Questions on an antibody Fv against a DUF386 domain-containing protein

The target is a DUF386 domain-containing protein from Ancylomarina, possibly one domain of it: MIIDKIENLNIYKNLSDRLAKGIEYINNSDFSKIDLGTYQIEGDDVFAMVQEYNTRKIEDCKLEGHSKYIDIQYLIAGEEHIGLTSKTNQELEVRNDEGDYAFYKGDSTLFKFDQAVFGIFFPDDLHMPCVGLNQISKVRKVVVKVRI

The starting binder is an antibody Fv, heavy chain then light chain: VH: EVQLVESGAEVKKPGASVKVSCKASGYTFTGYSIHWVRQAPGQRLEWMGWILIFFNIIKYSQKFQDRVTITRDTSASTAYMELSSLRSEDTAIYYCARTEFLGSSELFRSNALAADYWGQGTLVTVSS VL: QSALTQPASVSGSPGQSITISCTGTSSDGVNFAAVSWFQQHPGKAPKLMLYDVSERASGVSSRFSGSKSGNTASLTISGLQAEDEADYYCSSFDFNLNWVFGGGTKLTVL

Predicted structure:
């Protein structure tokens, strides 16, 4: 997993051509002018989801992973905590191949995300987004999906 | 303005098929899912299935999976639901509805259940 | 298979508050973090009132509020008005991505 300052996002373009296209989308977009929804960047190989939601209590959040796509996650507005852990031997709760997700039981380490940072989550990077520690707050987020 | 406009009412005989269309306008069609929900007279809402427009991935309700086919045409911004082997108990109003449900973990942190726009409904009457 | 249980009917007088419950009837994981509520008047399509348990849809009066506790979600209507007379449905997705509706509650305003 990669967590870094948004100013350093361009360093990671060299990891793959598809990641570079996702990173360019984030750099070149004015998200104040982009509505909620899904946006094609390169067919179904690279696409973006612009989302808005309220954070939840940790007991209402799920530890998840993806097997077909890498996530680039950036908070356009608001803040959340994301629980983070490497995939090892966690118990699988739910698997949905069509949705490219699975839910796992397990502990994670919370990290605060806001406009200053981004995350890149690979298939072995389990993450539990949407966590609000003290109170519910509204988040606006872009998630770029990059096919492996 | 966001709109979902369904095809007109239909009268069918038992054993026939019906195909209801749902034309979307006023938003990016591929950015959303379409759900099909029916309601027999005096009965509850009954989910039939969904389609992720962007991915062309479909899920059917276990009750309808043998008789229902959901498709889409992105060039026409239109979703379709076809129900085959019609019976009299299939007499109902058939609705389409959109959501931001994208078939991933978004279920648990997005407006996936906020079906904010519905079609006007299509009455299908099955009579001999 | 998952199910959501609602009372068949609820009644109240103008100005009163009423609550409609929505309870999971199985252990197969209806997501109560993401419950929605729909109002339906006769002959009309359902109208979204609440989503994400407690968020009001655009243009919905603050008289409508939502909450949850465990496997029970609640819709509360305060300051009851004649136009609130309708059918009300709760819904959620289960963890298998099925859209699950409650059986509906008929609200009568006396």
């Amino acid at each position: 997993m990669i967590i870094d300052k948004i100013e350093n996002l361009n360093i990671y373009k060299n990891l793959s051509d598809r990641l570079a296209k996702g990173i360019e989308y984030i750099n070149n977009s004015d998200f104040s002018k982009i509505d909620l929804g899904t946006y094609q960047i390169e067919g179904d190989d690279v696409f973006a989801m612009v989302q808005e939601y309220n954070t939840r209590k940790i007991e209402d959040c799920k530890l998840e992973g993806h097997s077909k796509y890498i996530d680039i996650q950036y908070l356009i507005a608001g803040e959340e905590h994301i629980g983070l852990t490497s995939k090892t031997n966690q118990e699988l709760e739910v698997r949905n191949d069509e949705g490219d997700y699975a839910f796992y039981k397990g502990d994670s380490t919370l990290f605060k995300f806001d406009q200053a940072v981004f995350g890149i989550f690979f298939p072995d990077d389990l993450h539990m987004p949407c966590v609000g520690l003290n109170q519910i707050s509204k988040v606006r987020k872009v998630v770029v999906k990059v096919r492996i | 303005e966001v709109q979902l406009v369904e095809s007109g009412a239909e009268v069918k005989k038992p054993g026939a098929s019906v195909k209801v269309s749902c034309k979307a306008s006023g938003y990016t069609f591929t950015g959303y899912s379409i759900h099909w929900v029916r309601q027999a007279p005096g009965q509850r809402l009954e989910w039939m299935g969904w389609i992720l427009i962007f991915f062309n991935i479909i899920k059917y309700s276990q009750k309808f999976q043998d008789r229902v086919t959901i498709t889409r045409d992105t060039s026409a911004s239109t979703a379709y639901m076809e129900l085959s082997s019609l019976r009299s108990e299939d007499t109902a109003i058939y609705y389409c509805a959109r959501t931001e449900f994208l078939g991933s973990s978004e279920l648990f942190r997005s407006n996936a259940l906020a079906a904010d726009y519905w079609g006007q409904g299509t009455l299908v009457t099955v009579s001999s | 298979q998952s199910a959501l249980t609602q009372p068949a009917s609820v009644s109240g007088s103008p100005g009163q508050s009423i609550t409609i419950s929505c309870t999971g009837t199985s252990s197969d994981g209806v997501n109560f973090a993401a419950v929605s509520w729909f109002q339906q008047h006769p002959g009309k399509a359902p109208k979204l009132m609440l989503y994400d348990v407690s968020e009001r849809a655009s243009g919905v009066s603050s008289r409508f509020s939502g909450s949850k506790s465990g496997n029970t979600a609640s819709l509360t209507i305060s300051g009851l008005q004649a136009e609130d007379e309708a059918d009300y449905y709760c819904s959620s997705f289960d963890f298998n991505l099925n859209w699950v509706f409650g059986g509906g509650t008929k609200l009568t305003v006396l």

Numbering runs sequentially along each chain. The structures are modelled and the binding outcomes are computed rankings; nothing here has been measured in a laboratory.

Where does the starting antibody sit? In the model, mostly on target strands, with loop residues at the edges. Heavy-chain F54 and F55, in CDR-H2, lie against T38, Q40 and F47 of the target. The long CDR-H3 crosses the middle: L102 meets M49, E106 meets Q51, F108 meets F103, and R109 pairs its positive charge with target E64. The light chain covers the other side, where D52 forms a salt bridge with target R56, K68 forms one with D60, and F95 packs on K62, V94 and F103. Each variant below is compared with the reference, meaning the best design so far.

1. Sorry for my English, but I want to ask: after the heavy-chain L102R and light-chain D52E mutations, is the binding to the target going down? Prediction: Yes, it goes down, and the starting design stays the reference. In the reference, heavy-chain L102 packs on target M49, and light-chain D52 forms a salt bridge with R56. The model places neither new side chain with confidence, so there are no new contacts to read. One inference is that charged arginine suits the greasy surface of M49 less well than leucine. D52E keeps the negative charge, and its own share of the result is unknown.

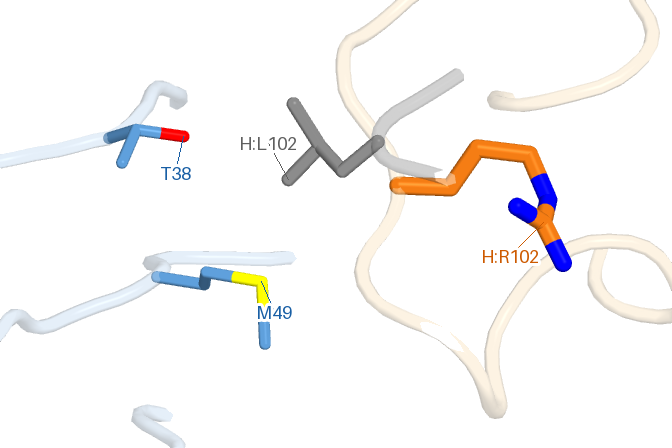
Close-up of heavy-chain L102R near target T38 and M49, with the old side chain in gray, the new one in orange and the target's residues in blue. Only one of the repeated predictions is pictured each time, with dashes for its possible hydrogen bonds; the text follows the consensus of the predictions, so the two can differ.

2. Is the heavy-chain S110G/A112G variant going to bind the target worse? Prediction: No, better, and it becomes the reference. Both positions are in CDR-H3. S110 only grazes target E52, Y53 and R56, and G110 does the same; residue 112 has no steady contact before or after. Nearby, R109 even gives up its packing on P129. The contacts therefore do not explain the predicted gain. Glycine makes a loop more flexible, which may matter here, but that is only a possibility.

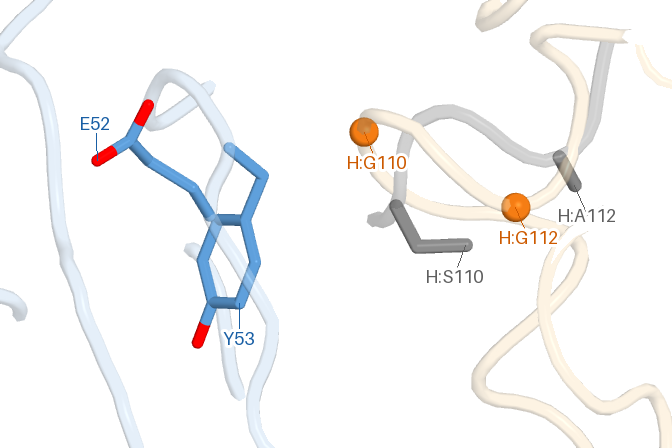
Close-up of heavy-chain S110G and A112G near target E52 and Y53.

3. What does heavy-chain F101G with light-chain F95Y do to binding? Prediction: It strengthens binding, and both mutations are carried forward. This is a surprise on paper, because heavy-chain F101 packs on target T38, F47 and M49, and G101 has no steady contact. Heavy-chain E100 also leaves L36. Light-chain Y95 keeps what F95 has: packing on K62, V94 and F103, and a backbone H-bond to Y101. The listed contacts show losses rather than gains, so the reason stays open, as does the share of each mutation.

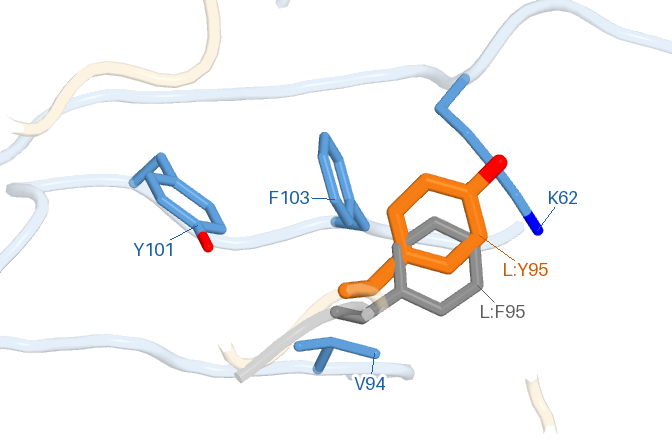
Close-up of light-chain F95Y near target K62, V94, Y101 and F103.

4. Would heavy-chain F54Y/G103Q/R109W tighten or loosen the grip on the target? Prediction: Loosen it, by a large margin, so the reference is unchanged. Yet several contacts are gained. Y54 packs on target T38, Q40 and F47, Q103 reaches M49, and W109 covers Y53, P129 and C130 with an H-bond to E64. What disappears is the salt bridge between R109 and E64, along with the backbone H-bond from F108 to R56. A reasonable inference is that tryptophan, being neutral, cannot replace arginine's charge opposite E64.

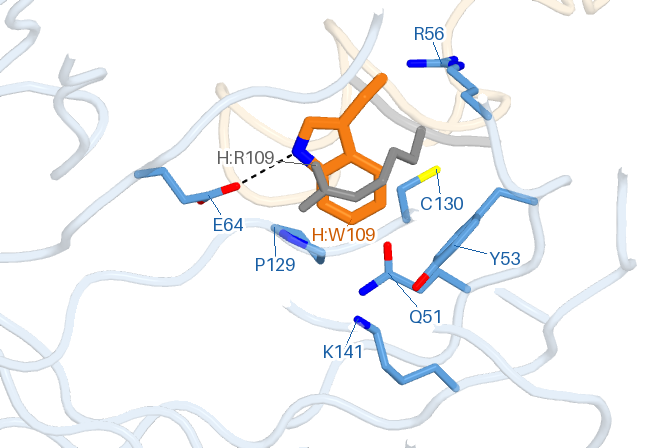
Close-up of heavy-chain R109W near target Y53, R56, E64, P129 and C130.

5. What's heavy-chain F54S/E106I likely to do to binding? Prediction: Likely diminish it, and severely; the reference stays. F54 packs on target Q40 and D44, while S54 only brushes Q40. E106 packs on M49 and Q51 and makes a backbone H-bond to Q51, although its negative charge lies close to target E64 and D71. I106 removes that charge but has no steady contact. S105 also loses Y101 and F103. Serine is probably too small to cover what phenylalanine covers, but the two mutations are not separated.

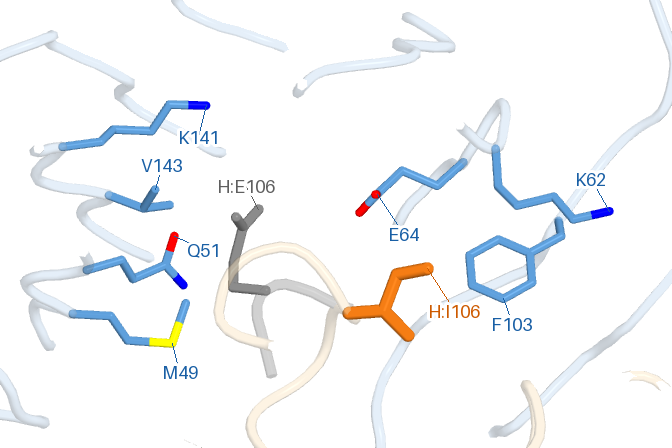
Close-up of heavy-chain E106I near target M49, Q51, E64 and F103.

6. Weaker or stronger: the binder with heavy-chain I57K/R109F? Prediction: Weaker, and the variant is set aside. I57, in CDR-H2, packs on target E98; the K57 side chain instead makes an H-bond to the backbone of E98. At 109, arginine's packing on Y53 and C130 and its salt bridge with E64 give way to phenylalanine packing on R56. As with tryptophan, the likely problem is a lost positive charge, though I57K may contribute.

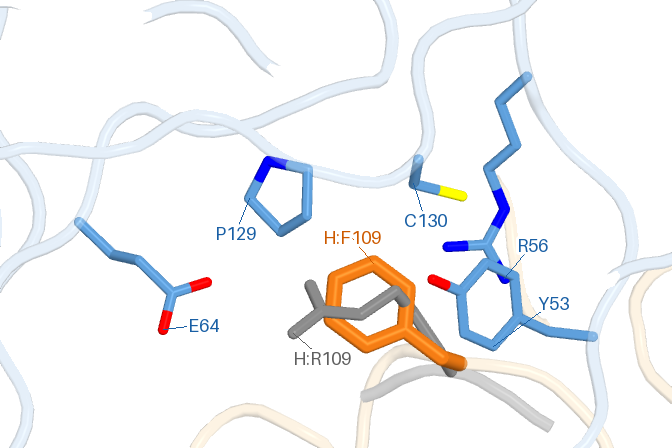
Close-up of heavy-chain R109F near target Y53, R56, E64, P129 and C130.

7. Forgive my English again: after the heavy-chain F108G/R109L mutations, is the binding going down? Prediction: Yes, far down, and the reference does not move. F108 packs on target Y101 and F103 and makes a backbone H-bond to R56; G108 has no steady contact. L109 packs on F103 but cannot form R109's salt bridge with E64. L107 and N111 both gain packing on Y53, without rescuing the predicted binding. The inference is that two neighboring anchors, one aromatic and one charged, are missed together.

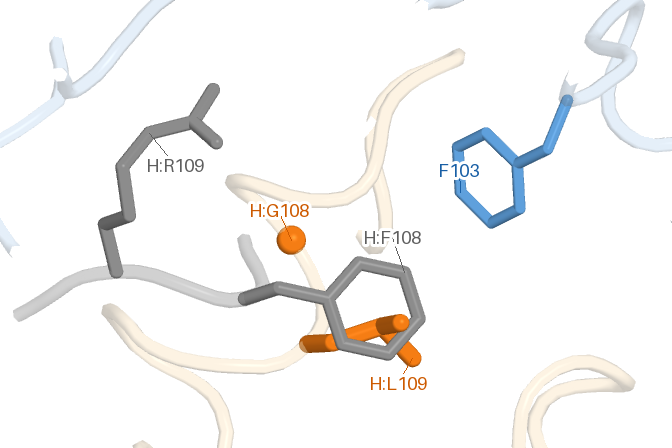
Close-up of heavy-chain R109L and F108G near target F103, with the old binder laid onto the new pose.

8. Is the heavy-chain E100R/E106N variant going to bind the target worse? Prediction: Yes, worse, so it is not kept. R100 packs on target L36, which E100 only grazes. N106 makes an H-bond to Q51 and packs on it, but gives up M49, and it no longer puts a negative charge near E64 and D71. Relieving that repulsion might look helpful, yet the computed ranking falls. Perhaps the shorter asparagine covers too little, but E100R clouds the reading.

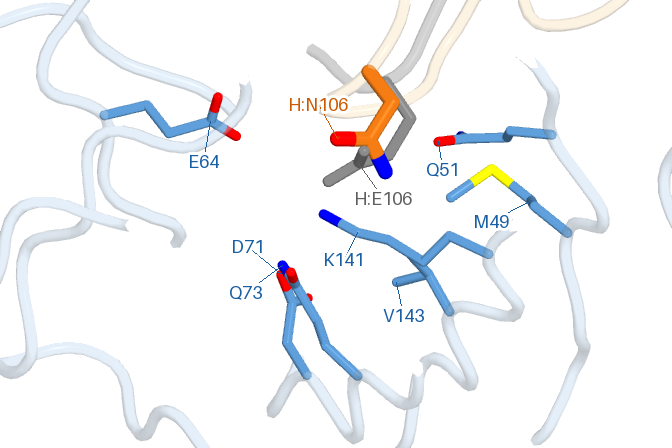
Close-up of heavy-chain E106N near target M49, Q51, E64 and D71.

9. What does heavy-chain T30D/R109Y/N111I do to binding? Prediction: It weakens binding strongly, and the reference remains. Residue 30, in CDR-H1, has no steady contact either way, and residue 111 goes from grazing L36 and E52 to nothing steady. Y109 packs on target F103 instead of Y53 and C130, and the salt bridge with E64 is gone. E106 gains H-bonds to H66, Q73 and H127, but these do not compensate in the prediction. Once more, a neutral side chain at 109 probably leaves E64 unpaired.

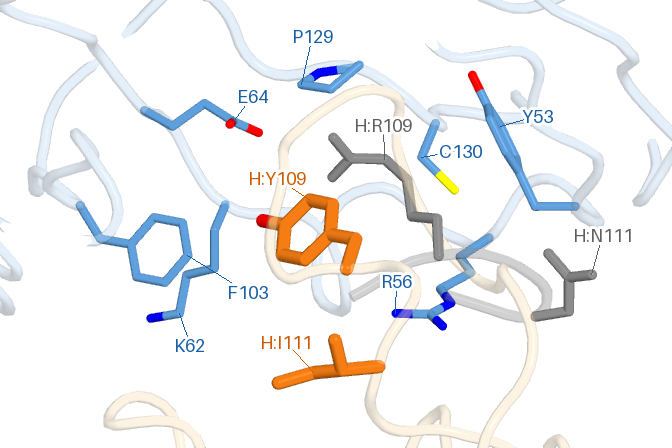
Close-up of heavy-chain R109Y and N111I near target Y53, R56, E64, F103 and P129.

10. Would heavy-chain G31L/S105N tighten or loosen the grip? Prediction: Loosen it, and the reference holds its place. L31, in CDR-H1, packs on target Y39, where G31 only grazes T38. S105 has an H-bond to E64 and packs on Y101 and F103. N105 keeps the H-bond but packs on E64 rather than on the two aromatics. Losing that aromatic contact may cost more than L31 brings, though the pair is not separated.

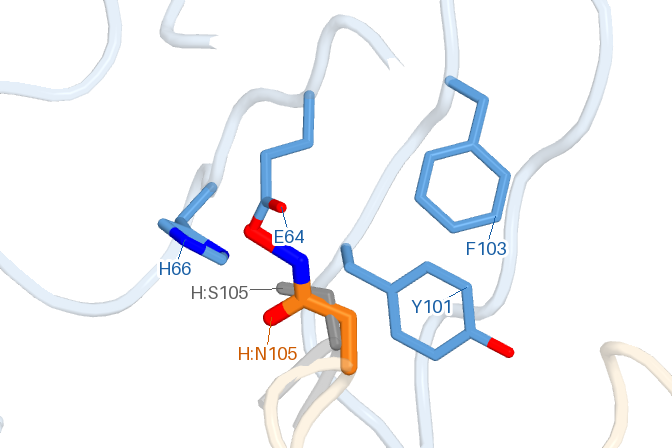
Close-up of heavy-chain S105N near target E64, H66, Y101 and F103.

11. What's heavy-chain S105G/E106G likely to do to binding? Prediction: Likely diminish it, by a lot; the variant is dropped. S105 loses its H-bond to target E64 and its packing on Y101 and F103. E106 loses its packing on M49 and Q51 and its backbone H-bond to Q51. Both glycines only graze the target, and light-chain Y95 lets go of V94. The simple inference is that glycine has no side chain to fill these places.

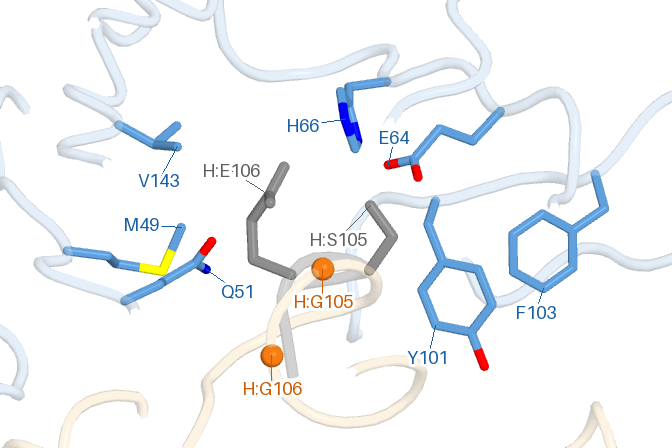
Close-up of heavy-chain E106G and S105G near target M49, Q51, E64, Y101 and F103.

12. Weaker or stronger: the binder with heavy-chain S104T/R109I? Prediction: Weaker, and far so, leaving the reference as it is. The whole pose shifts. T104 only grazes target E64 and P129, I109 has no steady contact, and S105 loses Y101 and F103. Isoleucine carries no charge for E64, which fits the other replacements at 109, but the shift makes finer explanation unsafe.

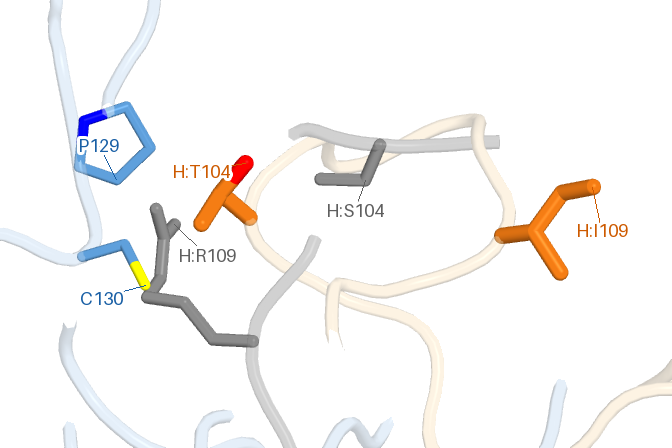
Close-up of heavy-chain R109I and S104T near target P129 and C130, with the old binder laid onto the new pose.

13. Sorry for my English once more: after the heavy-chain F55K/S104F mutations, is the binding going down? Prediction: No, it goes up instead, and this variant is the new reference. K55 still packs on target D44 and adds an H-bond to Y69. F104 packs on F47, M49, Y69, G99, D100 and K145, where S104 only grazes the surface. On the light chain, N96 loses its backbone H-bond to target N96, and L97 leaves Y101. Lysine near acidic D44 and a larger aromatic at 104 both look favorable, but neither is isolated.

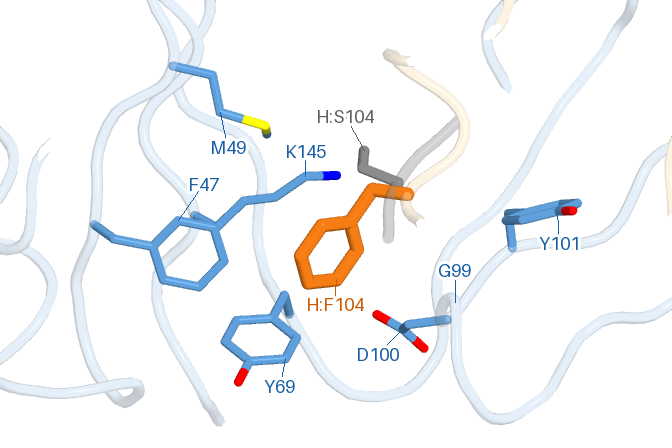
Close-up of heavy-chain S104F near target F47, M49, Y69, G99, D100 and K145.

14. Is the variant with heavy-chain F54V/F104L and light-chain Y95N going to bind the target worse? Prediction: No, better, and it takes over as the reference. The pose shifts. V54 packs on target T38, L104 has no steady contact, and N95 only grazes K62 and V94. Meanwhile K55 packs on T38 and F47 and forms a salt bridge with D44, though it loses its H-bond to Y69. S105 also leaves E64 and F103. The new pairing of opposite charges at K55 and D44 may help to offset the losses.

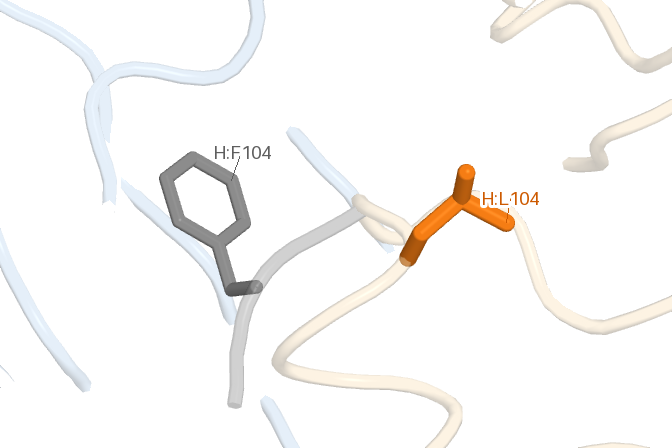
Close-up of heavy-chain F104L with the old binder laid onto the new pose; no target residue is close enough to be drawn.

15. What does heavy-chain F108V with light-chain A33W do to binding? Prediction: It weakens binding, so the reference stays. F108 packs on target K62 and makes a backbone H-bond to R56; V108 only grazes R56. W33 keeps the backbone H-bond to R56 but packs on K62 and F103 instead of R56 and D60. Heavy-chain R109 also loses P129 and C130. Valine is smaller than phenylalanine and probably covers less, but bulky W33 could equally be responsible.

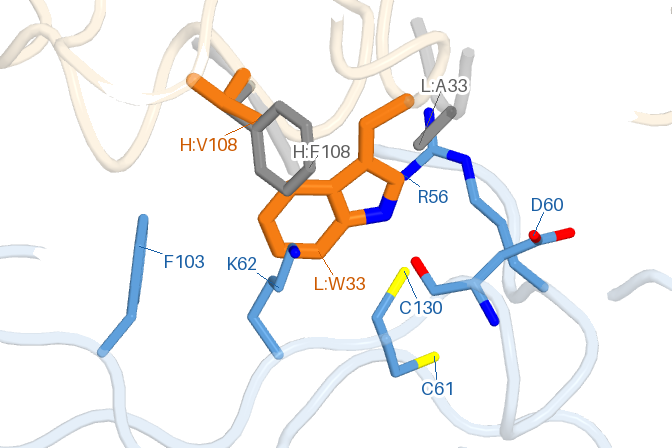
Close-up of light-chain A33W and heavy-chain F108V near target R56, D60, K62, F103 and C130.

16. Would heavy-chain S105T with light-chain F32I tighten or loosen the grip? Prediction: Tighten it, and both mutations are kept. T105 packs on target Y101 and F103, where S105 has only Y101. I32 grazes D60, while F32 has no steady contact. Heavy-chain I57 regains E98, though light-chain A33 loses its backbone H-bond to R56. Threonine's extra methyl group may explain the added packing; the effect of F32I alone is unknown.

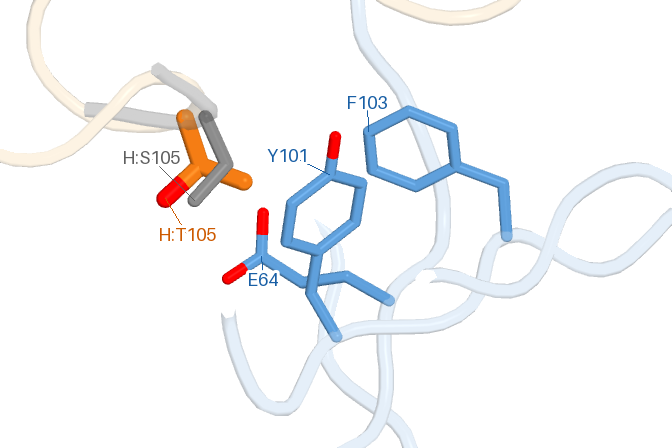
Close-up of heavy-chain S105T near target E64, Y101 and F103.

This last variant is the overall best, predicted to bind far better than the starting design: VH: EVQLVESGAEVKKPGASVKVSCKASGYTFTGYSIHWVRQAPGQRLEWMGWILIVKNIIKYSQKFQDRVTITRDTSASTAYMELSSLRSEDTAIYYCARTEGLGLTELFRGNGLAADYWGQGTLVTVSS VL: QSALTQPASVSGSPGQSITISCTGTSSDGVNIAAVSWFQQHPGKAPKLMLYDVSERASGVSSRFSGSKSGNTASLTISGLQAEDEADYYCSSFDNNLNWVFGGGTKLTVL

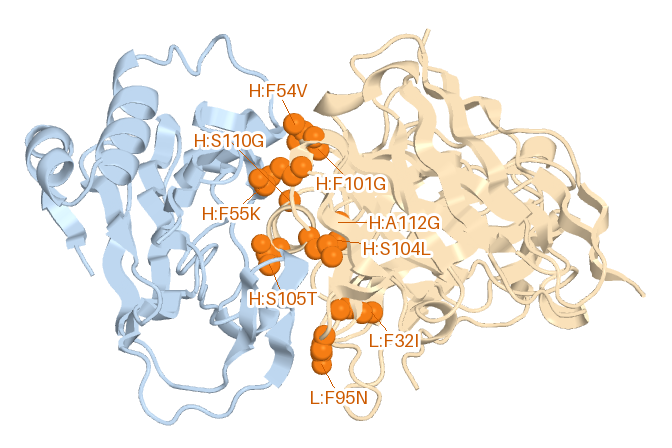
The whole final complex, with the target in pale blue, the binder in pale orange and the side chains that differ from the start as orange spheres.

So what does this target want from a binder? The predictions favor, most consistently, a positive charge at heavy-chain 109. Arginine there pairs with E64 and packs on Y53, P129 and C130 in the final model, and all five neutral replacements rank worse, even when they gain other contacts, though always with companion mutations. They also favor keeping glutamate at 106, against M49 and Q51, despite the acids nearby: isoleucine, asparagine and glycine all come in losing variants. At 108, phenylalanine is safer than glycine or valine. At 105, a small side chain that packs on Y101 and F103 seems best; threonine appears in a winner, asparagine and glycine in losers.

In CDR-H2, lysine at 55 suits D44, and valine at 54 is accepted beside it, whereas tyrosine and serine at 54 appear in losing variants made before that lysine was present. Leucine at 102 fits G37, M49 and Q51, and arginine there is best avoided. On the light chain, D52 and K68 pair with R56 and D60, and small A33 fits beside them, while position 95 tolerates change. Contact counting alone misleads: F101G removes packing and still sits in a winning variant. Most mutations were tested together, so these are leanings to test one at a time, not rules.